# Shaping a Minibinder Against a DUF1488 Protein

We begin with a 90-residue minibinder that lays its first two helices, and the loop between them, against a DUF1488 domain-containing protein from Pseudoalteromonas.

Here is the target: MKQLEILDEEHMSWLLFRCGDEHFISVIAGTVGVFTLEVKLSNAEASLYAKNGKKYIDELAGSIRYNPKHFESRCIKEFRLAYDVQSALIEWRV

And here is the starting design: SVFKELLQFLNNAEIIAHFSPSKEDALKWLKILQKGQEILKKAKEEGNVEKFFEEFEKLLEEEEKKNPELFDEEYEKFREVFEELKKKYA

Modelled complex:
Amino acid sequence: MKQLEILDEEHMSWLLFRCGDEHFISVIAGTVGVFTLEVKLSNAEASLYAKNGKKYIDELAGSIRYNPKHFESRCIKEFRLAYDVQSALIEWRV
Amino acid sequence: SVFKELLQFLNNAEIIAHFSPSKEDALKWLKILQKGQEILKKAKEEGNVEKFFEEFEKLLEEEEKKNPELFDEEYEKFREVFEELKKKYA
Repeated sequence: MKQLEILDEEHMSWLLFRCGDEHFISVIAGTVGVFTLEVKLSNAEASLYAKNGKKYIDELAGSIRYNPKHFESRCIKEFRLAYDVQSALIEWRV
Repeated sequence: SVFKELLQFLNNAEIIAHFSPSKEDALKWLKILQKGQEILKKAKEEGNVEKFFEEFEKLLEEEEKKNPELFDEEYEKFREVFEELKKKYA
């Protein structure tokens, strides 16, 4: 499993991860049953985060929730099999 | 599959626990859920879903004895989902 770093978060909305040069957002979704959607950021989106911070990620998370099919090509199936989310969560709260 | 659904159950619980208002409680829950992931991995390797329910329930009961304050109203919601899954698959 690859190591992740949490860069930022918004309470019960999303987590922003980094692995090397790549950025991933985990968007919390669902009304009855909570689940997550993991999407790899494009280079342009990563640059917008660097410039605008959390405000841009809030906007991106909303777009993903609104039309997840639009982001399907960049969705990472079984993200937690490839990336160590659990260690990142523990380290972030410490 | 049943093991995929159980994995998602534990993964969702980790996200919810991460956002606990207490940093100490969040870390305690993440460690409990990490042990739950290990139990699930073993149960999947053995093809024995009942082992997951039995061992994870035992873990939760042992942890409640150690720190009953950790097992609050959020735990009750989590436990309801656990019992529904157990009813469905065990």

Every structure here is predicted, and every binding outcome is inferred from those structures rather than measured.

On the binder's first helix, Ile15 and Phe19 rest against the target's Ile28, Glu14 forms a salt bridge with its Arg80, and His18 hydrogen-bonds to its Glu9. The backbone of the loop bonds to target Arg93, while Leu27 and Leu30 on the second helix cover target Ile90. Each variant is made from the best design so far.

## 1. Position 18

We change histidine 18 to valine, and predicted affinity rises. Near the end of the first helix, histidine bonds to the target's Glu9 and touches its Leu15, Leu89, Trp92 and Arg93. Valine keeps only Leu89 and a backbone hydrogen bond to Arg93, but the binder's Ile15 now reaches target Leu15 and Leu89. A smaller, nonpolar residue may let the helix settle more snugly. Val18 is carried forward.

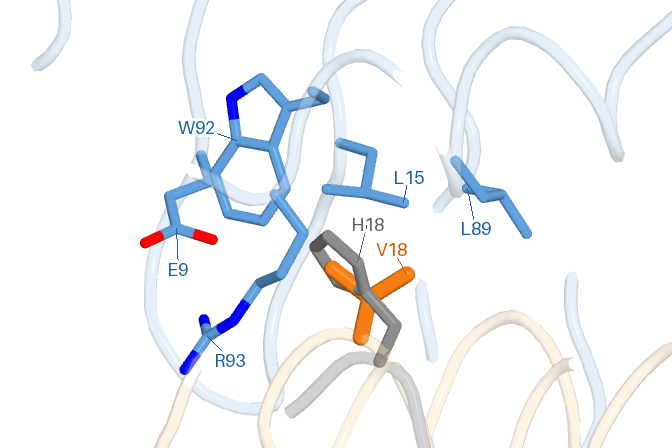
Histidine 18 (gray) to valine (orange), with target Glu9, Leu15, Leu89, Trp92 and Arg93 in blue. Dashes in these pictures mark polar contacts in a single prediction; only those that persist from model to model count as bonds in the text.

## 2. Position 14

Changing glutamate 14 to aspartate brings a large predicted loss. Glutamate pairs with target Arg80 and hydrogen-bonds to target Gln86, whereas the variant has no reliable bound arrangement. Aspartate holds the same charge closer to the backbone, perhaps where it is poorly accommodated.

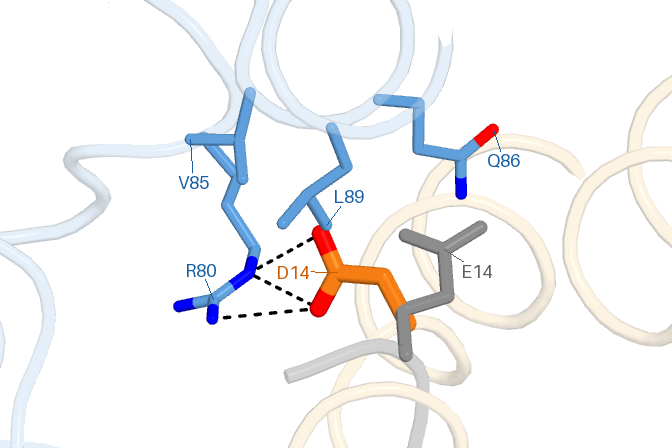
Glutamate 14 to aspartate, with target Arg80, Val85, Gln86 and Leu89.

## 3. Positions 12, 14 and 27

Now we combine asparagine 12 to histidine, glutamate 14 to aspartate and leucine 27 to phenylalanine. Predicted affinity falls sharply. Beforehand, Asn12 bonds to the target's Val34 backbone and Thr36, and Leu27 touches its Ile90; afterward, the binder's placement is uncertain. Aspartate alone could account for this, so we learn little about its companions.

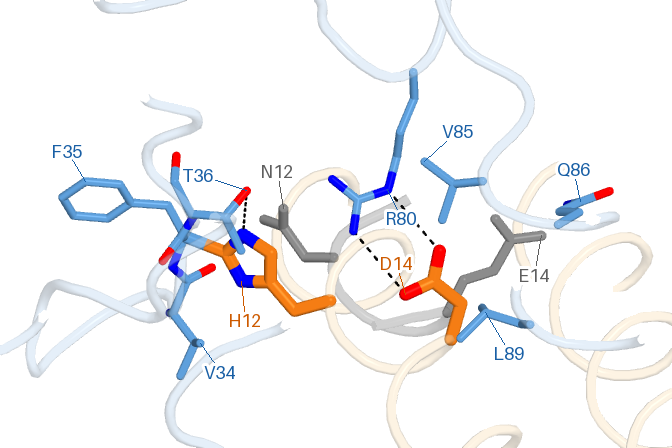
Asparagine 12 to histidine and glutamate 14 to aspartate, with target Val34, Thr36 and Arg80.

## 4. Positions 4, 11 and 15

Lysine 4 to glutamate, asparagine 11 to lysine and isoleucine 15 to alanine together give a heavy predicted loss. The original residues supply, respectively, a salt bridge to target Glu78, contact with target Arg80, and packing against the target's Leu15, Ile28, Thr36 and Leu89. No dependable pose emerges. Charge repulsion and lost hydrophobic bulk are both plausible causes.

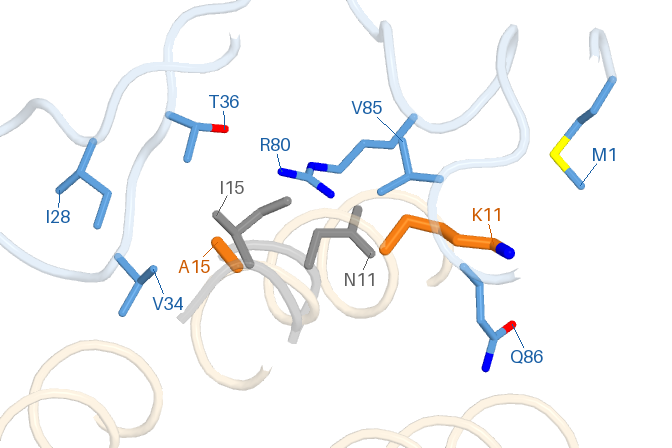
Isoleucine 15 to alanine and asparagine 11 to lysine, with target Ile28, Thr36 and Arg80.

## 5. Positions 16, 21 and 30

With isoleucine 16 to alanine, proline 21 to lysine and leucine 30 to phenylalanine, predicted affinity drops steeply. Ile16 ordinarily covers target Met12 and Val34, Leu30 meets target Leu89 and Ile90, and Pro21 sits in the loop without a steady partner. The variant cannot be placed reliably, so we cannot distinguish a cavity from crowding or a loosened loop.

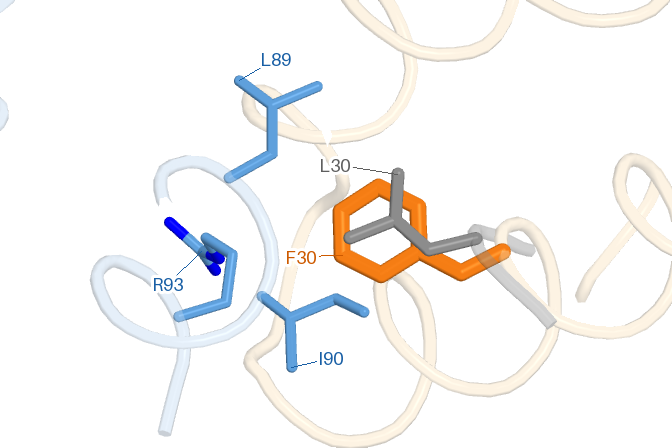
Leucine 30 to phenylalanine, with target Leu89, Ile90 and Arg93.

## 6. Positions 14, 16 and 27

Next come glutamate 14 to tyrosine, isoleucine 16 to tyrosine and leucine 27 to tyrosine, for a large predicted loss. The old side chains meet the target at Arg80 and Gln86, Met12 and Val34, and Ile90. The bulky rings may not fit, though the new complex is too uncertain to show where.

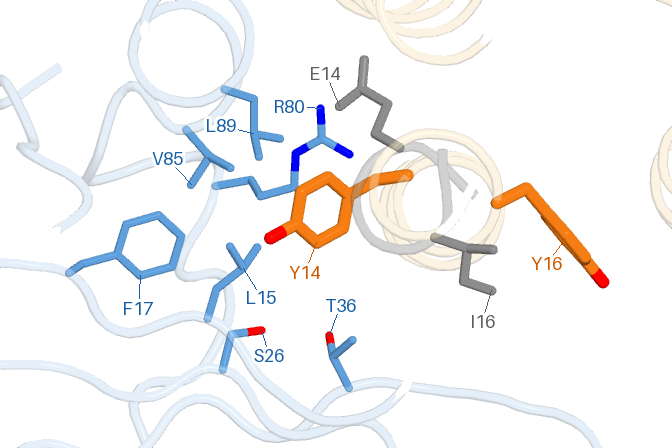
Glutamate 14 and isoleucine 16 to tyrosine, with target Leu15, Phe17, Arg80 and Leu89.

## 7. Position 14

Changing glutamate 14 to serine yields a predicted gain. The salt bridge to target Arg80 becomes a hydrogen bond. Along the same helix, Leu7 picks up target Leu81, Asn11 bonds to target Glu38, and Asn12 bonds to the backbone of target Thr36. A small, neutral polar group may let the helix seat better while still engaging the arginine. We keep Ser14 alongside Val18.

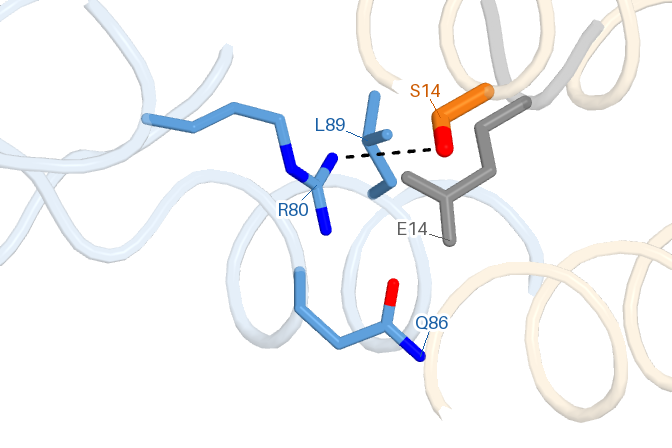
Glutamate 14 to serine, with target Arg80, Gln86 and Leu89.

## 8. Position 8

When we take glutamine 8 to tyrosine, predicted affinity falls a long way. From the first helix, glutamine hydrogen-bonds to Thr36 and Glu38 on a target strand. Tyrosine bonds only to the Thr36 backbone, and the binder's loop loses its bonds to target Arg93. A flexible amide seems to suit this polar patch better than a rigid ring.

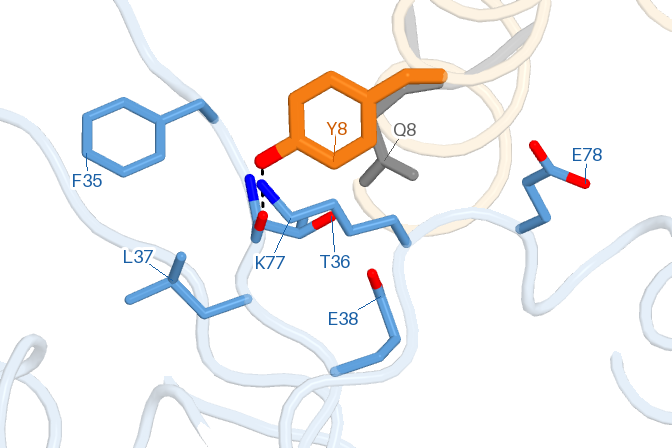
Glutamine 8 to tyrosine, with target Phe35, Thr36 and Glu38.

## 9. Position 34

On the second helix, glutamine 34 to lysine produces a large predicted loss. Both residues lie against target Gln86, but lysine lacks glutamine's hydrogen bond to target Arg80, and the binder's Ser22 lets go of target Arg93. In this setting, those bonds appear to be lost with little compensation.

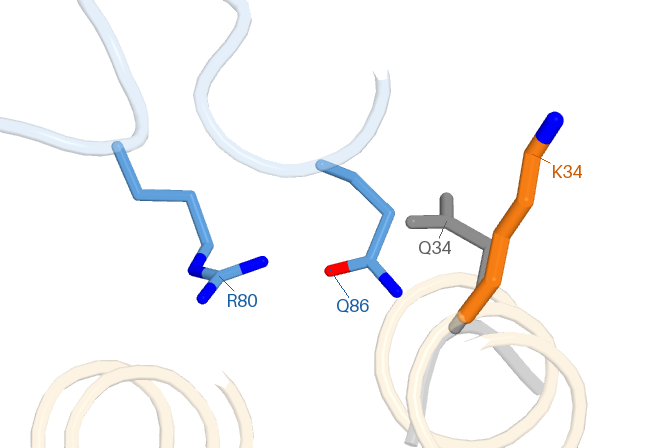
Glutamine 34 to lysine, with target Arg80 and Gln86.

## 10. Positions 4, 15 and 18

We try lysine 4 to glutamate, isoleucine 15 to leucine and valine 18 to isoleucine, and predicted affinity plunges. In the best design so far, Lys4 touches target Glu78, while Ile15 and Val18 share the target's Leu15 and Leu89. The variant finds no convincing pose. This hydrophobic patch may be sensitive to shape, although no substitution is isolated here.

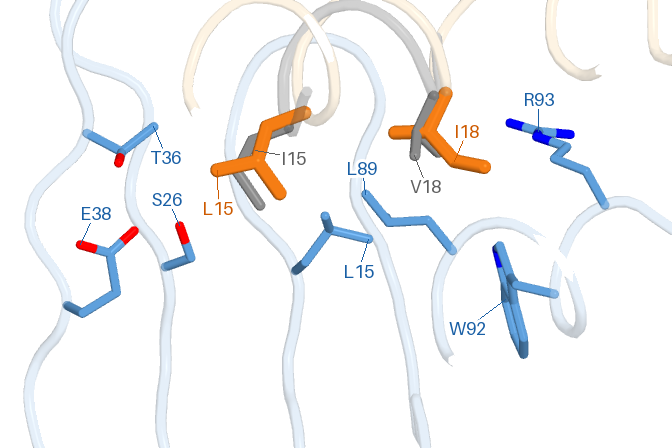
Isoleucine 15 to leucine and valine 18 to isoleucine, with target Leu15, Leu89 and Trp92.

## 11. Positions 11, 34 and 50

Asparagine 11 to leucine, glutamine 34 to lysine and glutamate 50 to lysine add up to a predicted loss. Leu11 touches target Glu38 and Phe79 but gives up the hydrogen bond to Glu38, and Lys34 again lacks the bond to target Arg80. Position 50, on the third helix, has no lasting contact either way. The contacts don't explain why this is milder than Lys34 alone.

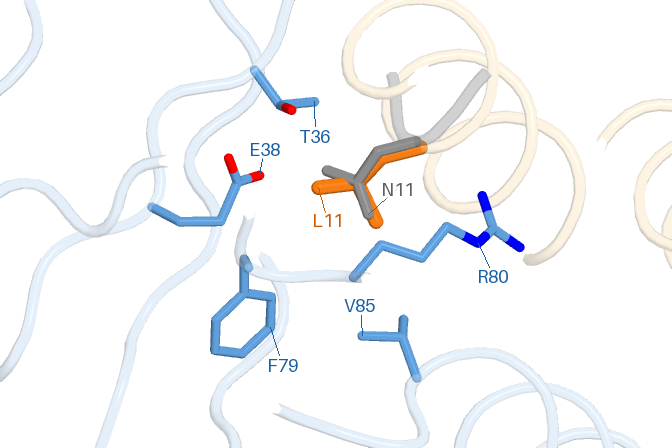
Asparagine 11 to leucine, with target Glu38, Phe79 and Arg80.

## 12. Positions 7, 11 and 31

Here we change leucine 7 to alanine, asparagine 11 to serine and lysine 31 to tyrosine. The predicted loss is large. Ala7 trades packing against target Arg80 and Leu81 for a backbone hydrogen bond to Arg80, and Ser11 lacks the bond to target Glu38. Tyr31 reaches target Ile90, where lysine only grazes target Gln86, but that apparently cannot offset the trimmed first helix.

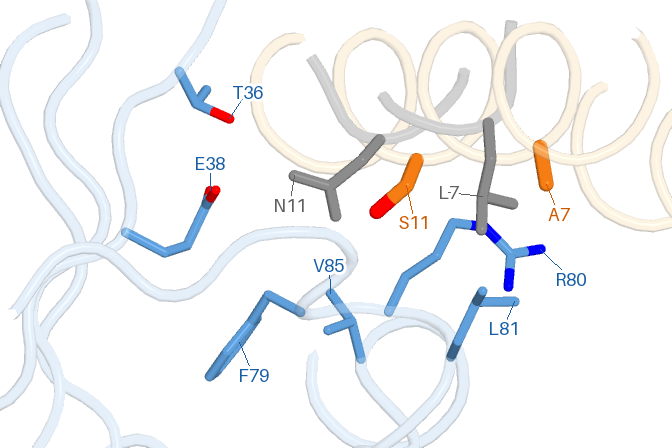
Asparagine 11 to serine and leucine 7 to alanine, with target Glu38, Arg80 and Leu81.

## 13. Positions 7, 23 and 34

After leucine 7 to isoleucine, lysine 23 to glutamate and glutamine 34 to methionine, predicted affinity falls markedly. The original residues contact the target's Arg80, Leu81, Gln86 and Val94; the new contacts cannot be trusted. Methionine cannot reproduce glutamine's hydrogen bonding, but altered branching or reversed charge could matter as much.

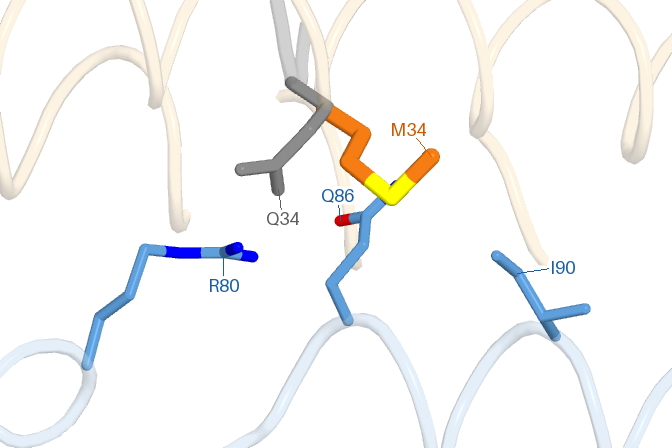
Glutamine 34 to methionine, with target Arg80, Gln86 and Ile90.

## 14. Position 19

The single substitution phenylalanine 19 to leucine causes a severe predicted loss. At the end of the first helix, the ring spans the target's Glu9 through Met12, plus its Leu15 and Ile28. With leucine, the binder has no well-defined placement. Hydrophobicity alone seems insufficient, and the broad aromatic face probably matters.

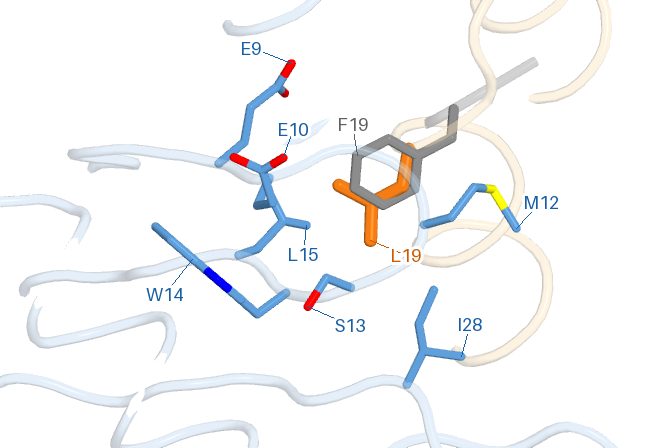
Phenylalanine 19 to leucine, with target Glu9, Met12, Leu15 and Ile28.

## 15. Position 4

On its own, lysine 4 to glutamate leaves predicted affinity essentially unchanged. Both residues touch target Glu78, and the new pairing of like charges seems tolerated, perhaps because water screens it. This points toward positions 15 and 18 as the trouble in variant 10. Lys4 stays.

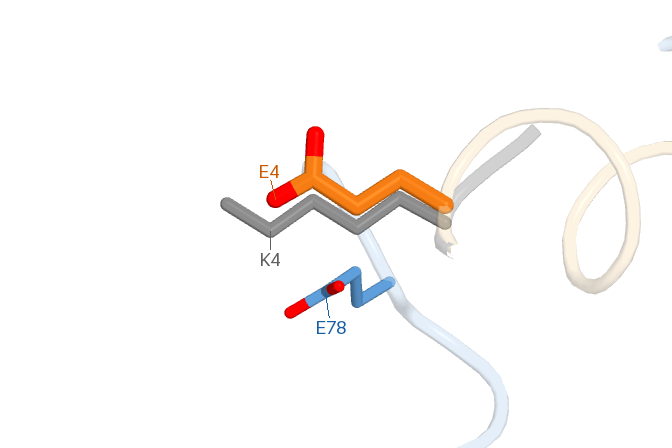
Lysine 4 to glutamate, with target Glu78.

## 16. Positions 12, 34 and 37

We combine asparagine 12 to isoleucine, glutamine 34 to lysine and glutamine 37 to threonine, and predicted affinity rises sharply. Ile12 exchanges hydrogen bonds with target Thr36 for nonpolar contact with target Val34 and Phe35. On the second helix, Lys34 loses the bond to target Arg80 but gains one to target Ser87, while Thr37 preserves glutamine's bonding and packing with Arg80.

Better hydrophobic matching may contribute, but we cannot credit any one substitution. Since Lys34 alone is unfavorable, its effect may depend on its neighbors. All three are carried forward.

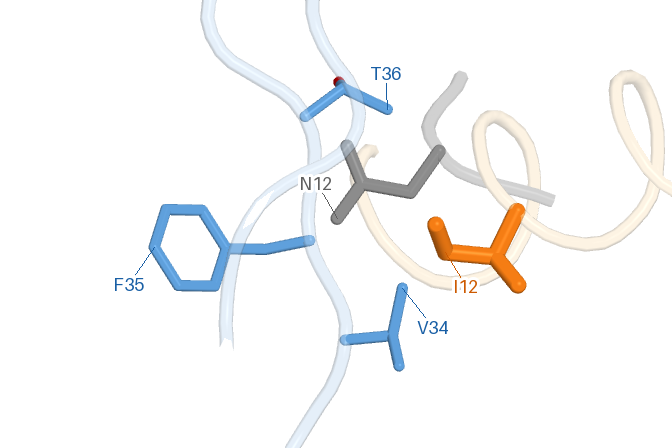
Asparagine 12 to isoleucine, with target Val34, Phe35 and Thr36.

## 17. Position 11

Taking asparagine 11 to glycine results in a predicted loss. Asparagine now hydrogen-bonds to target Thr36 and Arg80, whereas glycine only brushes the arginine. The binder's Leu7 and Leu10 also lose their hold on it. Glycine removes the bonding amide and may loosen the helix, so Asn11 remains.

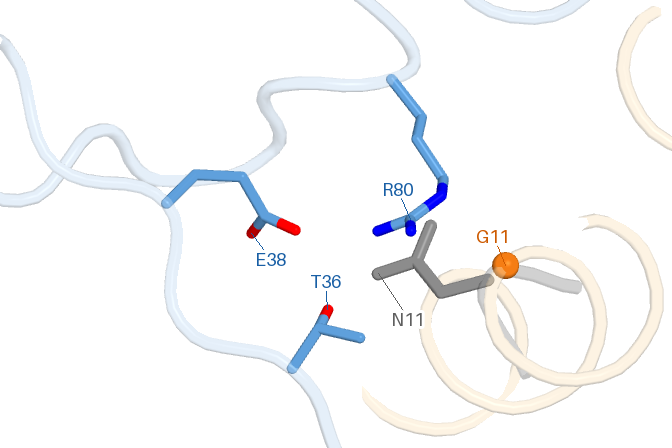
Asparagine 11 to glycine, with target Thr36, Glu38 and Arg80.

## What this target wants

The best design overall is variant 16, carrying Ile12, Ser14, Val18, Lys34 and Thr37. It shows a large predicted gain over the start, with a confidently modelled interface.

Its sequence is: SVFKELLQFLNIASIIAVFSPSKEDALKWLKILKKGTEILKKAKEEGNVEKFFEEFEKLLEEEEKKNPELFDEEYEKFREVFEELKKKYA

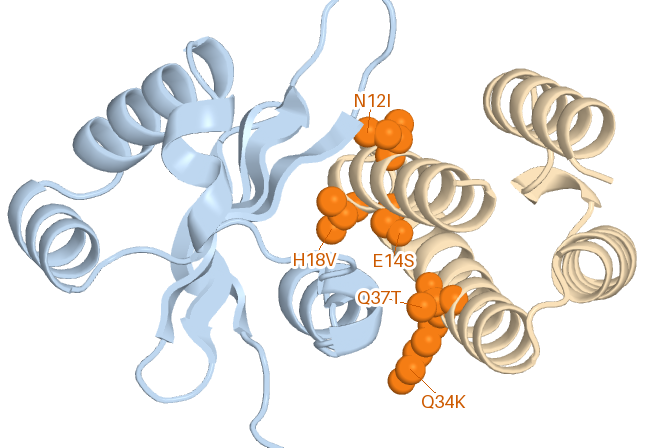
The whole final complex, with the target pale blue, the binder pale orange and side chains that differ from the start as orange spheres.

The predictions favor a closely fitted hydrophobic face on the binder's first helix: an aromatic ring at 19, compact valine at 18 and isoleucine at 15, together covering the target's Met12, Leu15, Ile28 and Leu89. The best combination extends that face with Ile12 against target Val34 and Phe35, and retains Leu7 against target Leu81. On the second helix, Leu27 and Leu30 cover target Ile90.

They also favor neutral hydrogen-bonding side chains around the target's Thr36 and Arg80: amides at binder positions 8 and 11, and serine at 14. Thr37 and Lys34 are supported only as a set with Ile12, while the charge at position 4 seems to matter little.

The predictions argue against aspartate at 14, tyrosine at 8, glycine at 11, leucine at 19 and lysine at 34 alone. They also counsel caution in reshaping several hydrophobic contacts at once, even when each substitution looks conservative.